Biochemist: The target is a DUF7683 domain-containing protein from Streptomycetaceae, possibly just one domain of it, and the binder is a nanobody.

Target sequence: MSSEDLGAVWVLQGFSKVDDFLRTEFPIGREQIMQLREVITPDADDPWMFDGYDVPIELWPAVDAILQCGPPDPGLDYQTGCYAAD

Starting nanobody: QVQLVESGGGLVQAGGSLRLSCAASGRTPNEIQMGWFRQAPGKEREFVAVVLVRVGILDYAHSVKGRFTISRDNAKNTVYLQMNSLKPEDTAVYYCAVFQFIDSNDYEAYWGQGTQVTVSS

The two are predicted to dock like this:
């Protein structure tokens, strides 16, 4: 089942440290968001991570193990994001 | 707008049961999550049980799994929380909530007024 069936699409977003523009988006699937919330602890009233959450560099080995997103770009600040799916 | 009315709270002894109800009005097709949250004195509000409404996936906080059951009556636009084997640590104000997108990257949560559940030892 794609994340579009849920009405939501989750992504890992990389923002430029220089100008704050969004530079990268990497998709996060439904099963992956369930795993990711055990690593990146969302607010207690947001279990499905509809808000955006910072992804600190010290957590990257665990994040990469889940997402297989590759090494972080040191020029980017990373956070999770969520969009409506039509 | 979505309007939510909770009922079913009260005082109960440990080991007892309660059933909470939440009647929702003004539903829209953009709803993505509906369910129950609770806030105990001095703590953050935390999720208890939710349903991802488009696919019917149920999710529970670890502390209530196996004891609480969320269910939904789509015909009556009502969600229920059956709470069994209640413990004093379940004492909290229980809120019904609906999450829906209001824009492609923006969502809003609508909360009821809450219903008190008190579990005495």
């Amino acid at each position: 089942m794609s994340s579009e069936d849920l009405g939501a699409v989750w992504v890992l977003q990389g923002f430029s440290k220089v100008d704050d523009f969004l530079r990268t988006e990497f998709p996060i699937g439904r099963e992956q968001i369930m795993q990711l919330r055990e690593v990146i602890t969302p607010d207690a009233d947001d279990p499905w991570m509809f808000d955006g959450y910072d992804v600190p560099i010290e957590l990257w080995p665990a994040v990469d193990a889940i997402l297989q997103c590759g090494p972080p770009d040191p020029g980017l600040d990373y956070q999770t994001g969520c969009y409506a799916a039509d | 707008q979505v309007q939510l009315v909770e009922s079913g709270g009260g005082l109960v002894q440990a080991g007892g049961s309660l059933r909470l109800s939440c009647a929702a009005s003004g539903r829209t097709p953009n709803e993505i999550q509906m369910g129950w949250f609770r806030q105990a004195p001095g703590k953050e509000r935390e999720f208890v049980a939710v349903v991802l409404v488009r696919v019917g996936i149920l999710d529970y906080a670890h502390s209530v799994k196996g004891r609480f059951t969320i269910s939904r009556d789509n015909a009556k636009n009502t969600v229920y929380l059956q709470m069994n084997s209640l413990k004093p640590e379940d004492t909290a104000v229980y809120y019904c909530a609906v999450f829906q997108f209001i824009d492609s990257n923006d969502y809003e949560a609508y909360w009821g007024q809450g219903t008190q559940v008190t579990v005495s030892s």

Where does the nanobody sit?

Structural biologist: Across several target loops, including residues 5 to 7 and 44 to 51, and neighboring parts of helices and strands. All three CDRs take part, along with some framework. Numbering is sequential along each chain, with no antibody scheme. The structures and binding effects all come from computation, not measurement. Each design is compared with its parent, the best design up to that point.

Biochemist: What does N105Y do in CDR3?

Structural biologist: It is predicted to boost binding. Both asparagine and tyrosine rest against target Y83, so the partner is unchanged, but an aromatic ring probably offers it a broader surface. Y105 is carried forward.

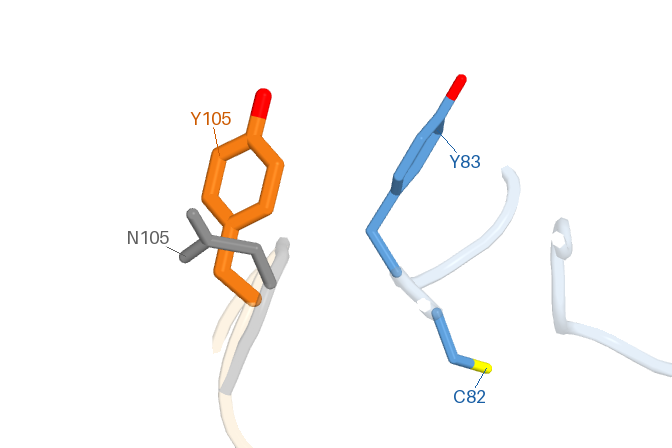
N105Y beside target C82 and Y83, with the old side chain gray, the new one orange and target residues blue. These views use one predicted model apiece and draw its polar contacts as dashes; the discussion ignores those that don't recur across predictions.

Biochemist: And Y107H, two residues along?

Structural biologist: Predicted affinity is about the same. Like tyrosine, histidine lies against target F50 and D51 and hydrogen-bonds to D51, although binder F99 loses its contact with F50. Either polar ring seems able to do this job. The parent keeps Y107.

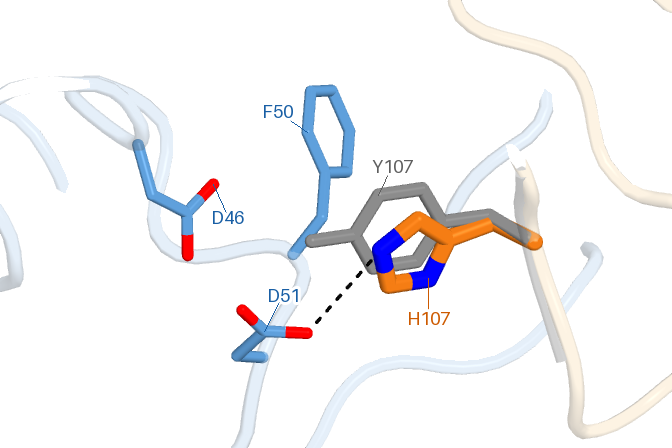
Y107H with target D46, F50 and D51.

Biochemist: What about D59Q in CDR2?

Structural biologist: It is predicted to diminish binding sharply. D59 forms a salt bridge with target R37, and both touches and hydrogen-bonds to target W48. Glutamine is longer and uncharged, which would remove the charge pairing. That is an inference, since the variant cannot be placed reliably on the target.

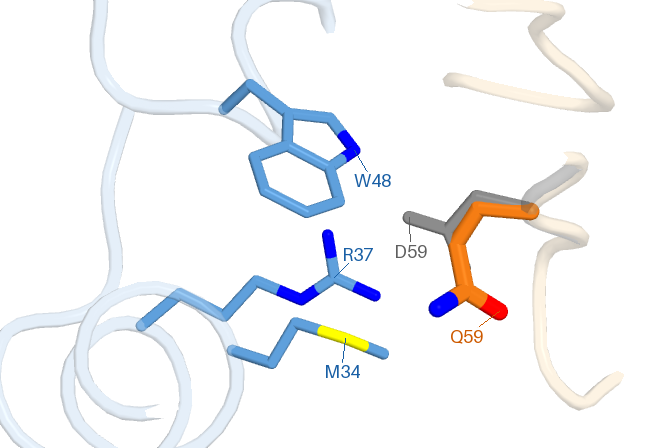
D59Q laid onto the parent's pose, near target M34, R37 and W48.

Biochemist: How does R54A fare in the same loop?

Structural biologist: It is a poorer predicted binder. Arginine and alanine both touch target L6, so the contacts don't explain the drop. Perhaps a positive charge is useful near the target's acidic E4 and D5.

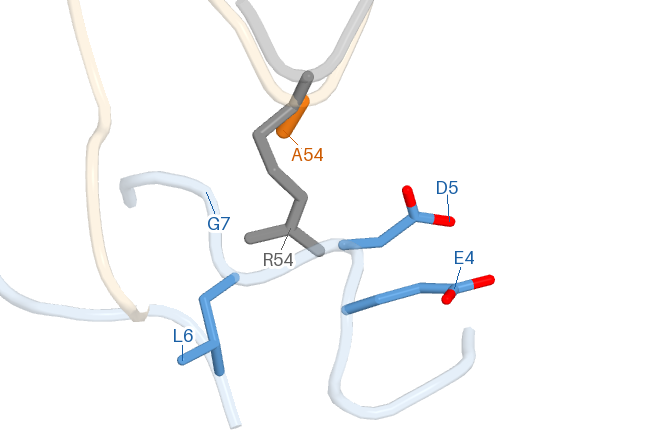
R54A beside target E4, D5, L6 and G7.

Biochemist: And next door, V55T?

Structural biologist: Predicted affinity decreases greatly. Threonine has nearly valine's shape and meets the same target residues, D5 and L6. With no change of partners to blame, one possibility is that replacing a methyl with a hydroxyl puts a polar group where it sheds water without gaining a hydrogen bond.

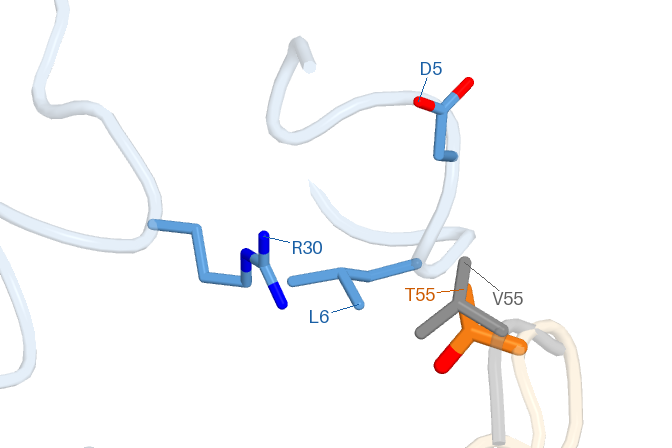
V55T with target D5, L6 and R30.

Biochemist: What happens with V55T+S104P+Y107R?

Structural biologist: That design underperforms badly in silico, and no dependable complex emerges. In the parent, V55 meets target D5 and L6, the S104 backbone hydrogen-bonds to that of target A84, and Y107 engages target F50 and D51. Proline could disturb the backbone pairing, and arginine gives up a ring. But V55T alone already carries a large penalty, so neither can be judged from this.

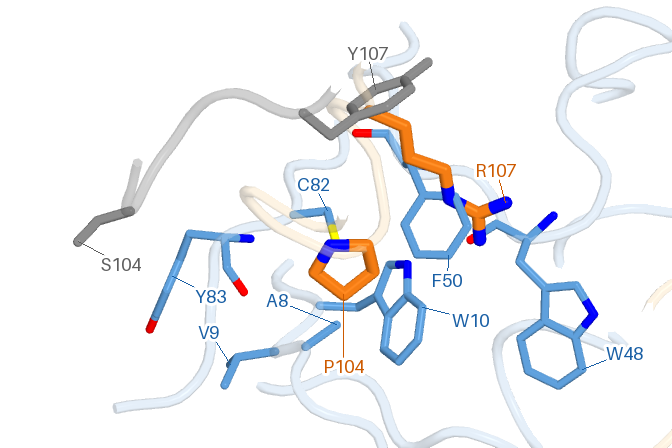
Y107R and S104P laid onto the parent's pose, with target residues including W48, F50 and Y83.

Biochemist: What does I32V do in CDR1?

Structural biologist: It is predicted to destabilize the complex. Isoleucine contacts target F50, while valine contacts both F50 and G7, so the partners alone don't account for it. Being one carbon smaller, valine may fill the space less snugly.

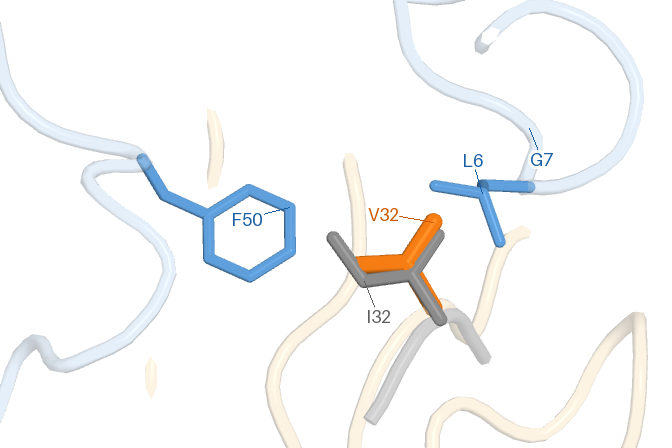
I32V among target L6, G7 and F50.

Biochemist: How about L52N+F101D+S104K, spanning CDR2 and CDR3?

Structural biologist: It is a far poorer predicted binder, with no trustworthy placement. The parent's L52 lies against target L6 and W48, and its F101 against target A8, Y83 and A84. Making both polar plausibly strips away hydrophobic packing. Lysine could in principle keep the backbone bond from position 104 to A84, but the individual effects can't be separated.

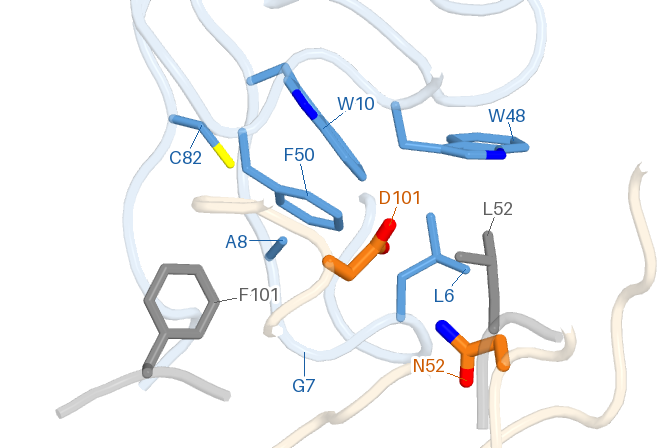
F101D and L52N laid onto the parent's pose, with target residues including L6, A8 and W48.

Biochemist: Back at binder position 107, what about Y107S?

Structural biologist: Predicted affinity decreases steeply, and the binding geometry becomes uncertain. Serine retains a hydroxyl but is probably too short to cover target F50 or reach D51 as tyrosine does. Since histidine is tolerated, a ring bearing a hydrogen-bonding group seems to be what counts.

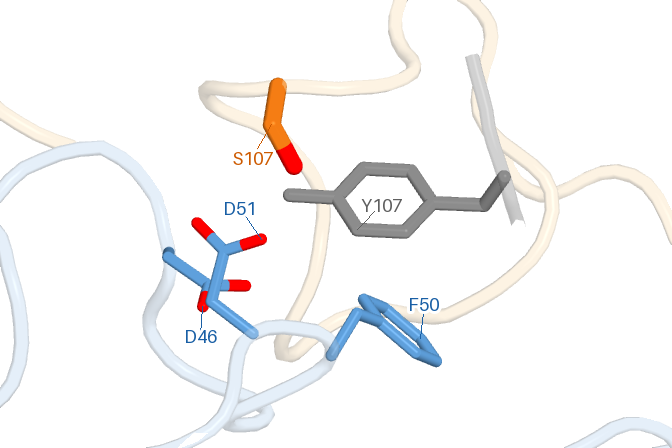
Y107S laid onto the parent's pose, near target D46, F50 and D51.

Biochemist: And D59W?

Structural biologist: It is predicted to destabilize the complex severely, leaving no reliable view of the new contacts. Tryptophan cannot replace aspartate's salt bridge to target R37, and its bulk may crowd target W48.

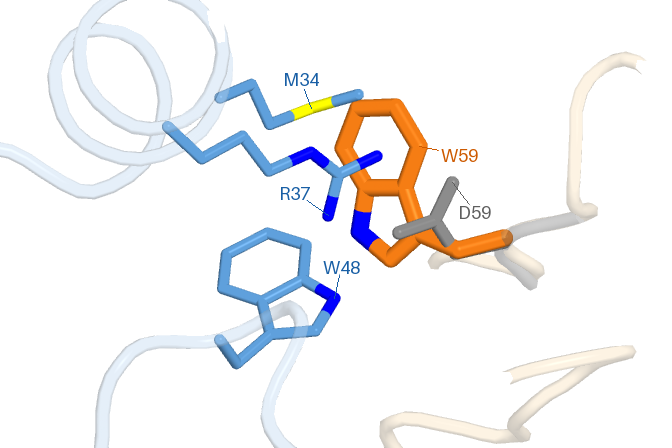
D59W laid onto the parent's pose, beside target M34, R37 and W48.

Biochemist: What about D59N?

Structural biologist: It also underperforms by a wide margin in silico, again without a settled placement. Asparagine is close to aspartate in size and can still hydrogen-bond, but it is neutral. All three replacements lose the negative charge, which points to the pairing with target R37 as the likely requirement.

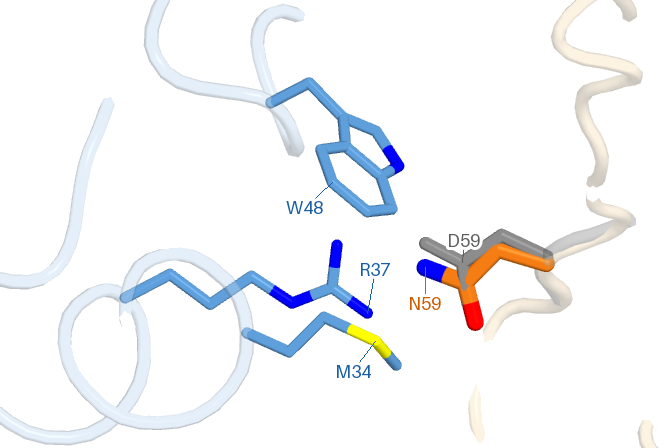
D59N laid onto the parent's pose, with target M34, R37 and W48.

Biochemist: What does I57F do, nearby in CDR2?

Structural biologist: Predicted affinity increases. Isoleucine touches only target R30, whereas phenylalanine also reaches M34 and W48, whose sulfur-containing and aromatic side chains are good company for a ring. Elsewhere, binder R54 gains a salt bridge to target D5 and binder I32 picks up G7, while binder L52 loses L6 and V55 loses D5. The ring's wider reach is a likely cause, though those shifts may contribute. This becomes the parent, carrying F57 and Y105.

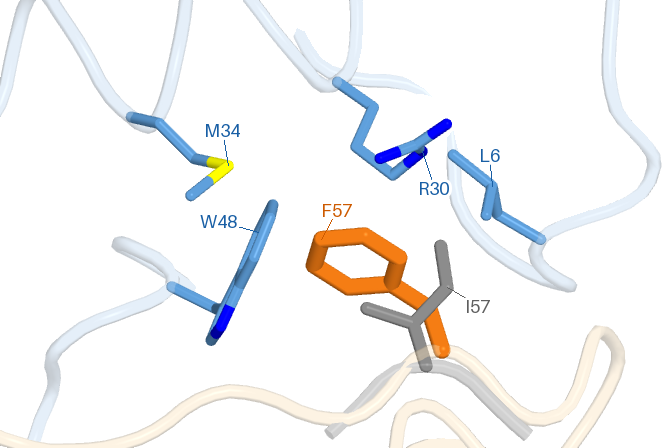
I57F among target L6, R30, M34 and W48.

Biochemist: How does R54A behave in this parent?

Structural biologist: Again it is predicted to diminish binding. Here arginine lies along target D5, L6 and G7 and forms the salt bridge with D5, while alanine keeps only L6. Binder V55 regains D5, and binder I32 loses G7. The decline in both parents suggests that arginine's length and charge suit this acidic loop.

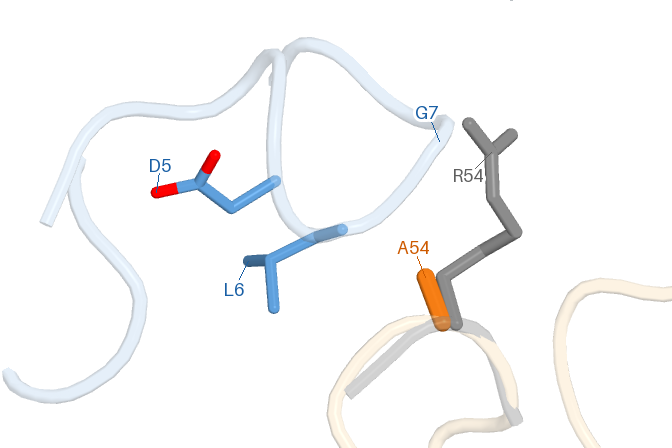
R54A beside target D5, L6 and G7.

Biochemist: And Q33E in CDR1?

Structural biologist: Predicted binding is essentially unchanged. Glutamine and glutamate have similar shapes and both lean on target F50, so the added charge appears to matter little. The parent keeps Q33.

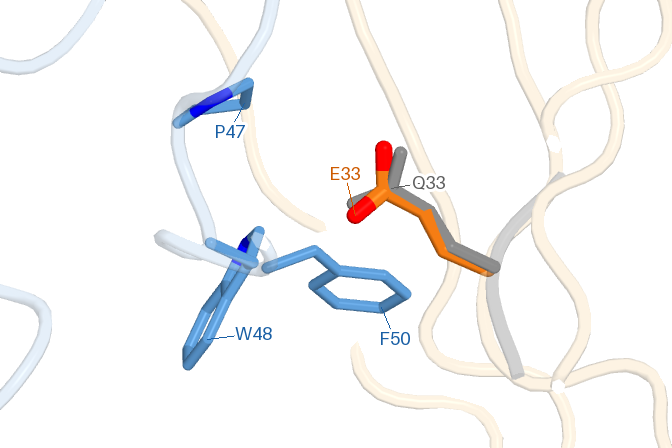
Q33E with target P47, W48 and F50.

Biochemist: What comes of F99T+S104R+Y107H, all in CDR3?

Structural biologist: It outperforms the parent in silico, and all three substitutions are carried forward. T99 touches target F50 as phenylalanine does, R104 preserves the backbone bond to target A84, and H107 keeps the packing with F50 and D51 and the hydrogen bond to D51. These unchanged contacts don't explain the gain. Arginine might complement the nearby target D86, and Y107H alone is neutral in an earlier parent, but no single substitution can take the credit.

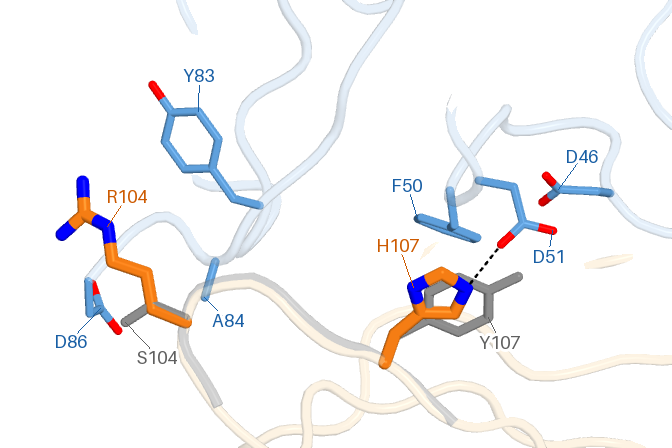
Y107H and S104R with target residues including F50, D51, A84 and D86.

Biochemist: From there, what does F101V do?

Structural biologist: It is predicted to diminish binding greatly. Phenylalanine spans target A8, Y83 and A84, but valine reaches only A84, probably leaving that hydrophobic patch underfilled. Binder R54 also loses its salt bridge to target D5, while binder V55 gains a contact there.

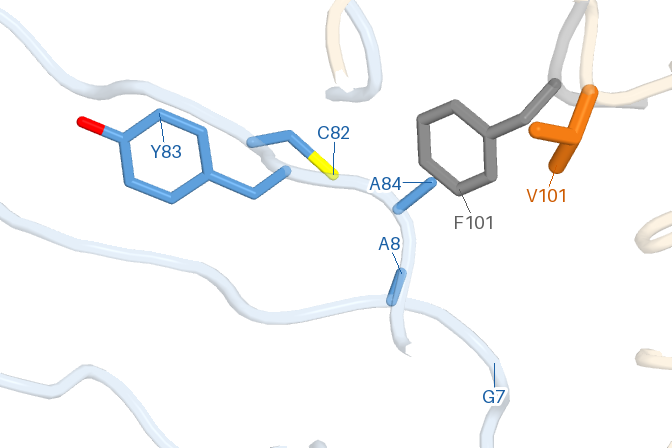
F101V among target G7, A8, C82, Y83 and A84.

Biochemist: How about I32D+L52V+F101W, one in each CDR?

Structural biologist: That is a much poorer predicted binder, and its contacts can't be assigned with confidence. Aspartate puts a charge where I32 meets target G7 and F50, valine shortens L52's reach toward target W48, and tryptophan may be too large for the space F101 occupies. Any of them could contribute.

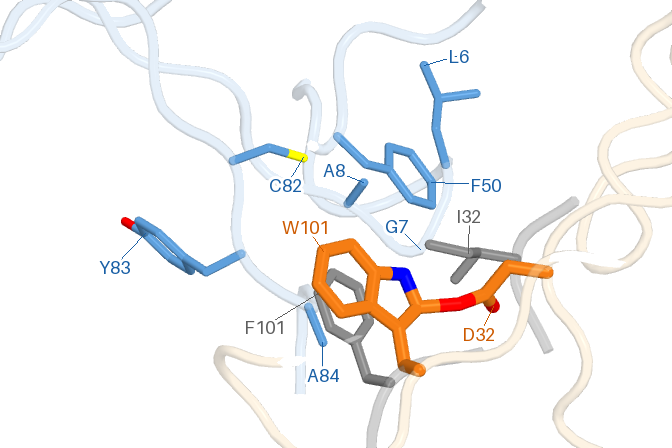
F101W and I32D with target residues including G7, A8, F50 and Y83.

Biochemist: And L52D+F57Y+D103G?

Structural biologist: Predicted affinity decreases sharply, with no convincing arrangement of the complex. L52D brings a charge to a hydrophobic contact with target W48, and F57Y adds a hydroxyl near target R30, M34 and W48. Binder D103 only grazes target A84, but glycine could loosen CDR3. Their shares are unresolved, and the parent stands.

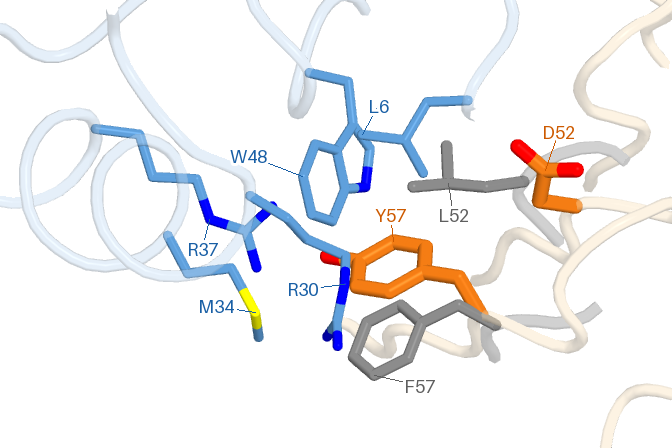
F57Y and L52D laid onto the parent's pose, with target residues including R30, M34 and W48.

Biochemist: Which design is best overall?

Structural biologist: The one carrying I57F+F99T+S104R+N105Y+Y107H. It is a far better predicted binder than the starting nanobody, and its interface is modelled with confidence.

Final sequence: QVQLVESGGGLVQAGGSLRLSCAASGRTPNEIQMGWFRQAPGKEREFVAVVLVRVGFLDYAHSVKGRFTISRDNAKNTVYLQMNSLKPEDTAVYYCAVTQFIDRYDHEAYWGQGTQVTVSS

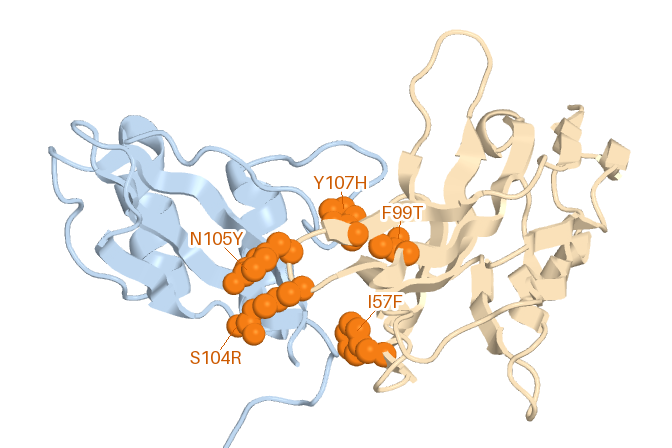
The whole final complex, with the target pale blue, the binder pale orange and side chains that differ from the start as orange spheres.

Biochemist: So what does this target want from a binder?

Structural biologist: The predictions favor hydrophobic packing combined with well-placed charges. In CDR2, that means aspartate at 59 for target R37, arginine at 54 near target D5, phenylalanine at 57 for target R30, M34 and W48, and nonpolar valine at 55 against target L6. In CDR1, isoleucine is preferred to valine at 32, while 33 accepts glutamine or glutamate.

In CDR3, they favor phenylalanine at 101 and tyrosine at 105 around target Y83, and tyrosine or histidine at 107 for target F50 and D51. T99 and R104 are supported only as a set with H107. The framework contributes too, though no substitution probes it: binder F37 and R45 meet target D45, binder F47 meets target A44 and P47, and binder H62 hydrogen-bonds to target E38.

The predictions argue against neutralizing binder position 59, putting a hydroxyl at 55, or placing small side chains at 54, 101 or 107. Keeping L52 against target W48 also looks prudent, although its replacements appear only alongside other substitutions.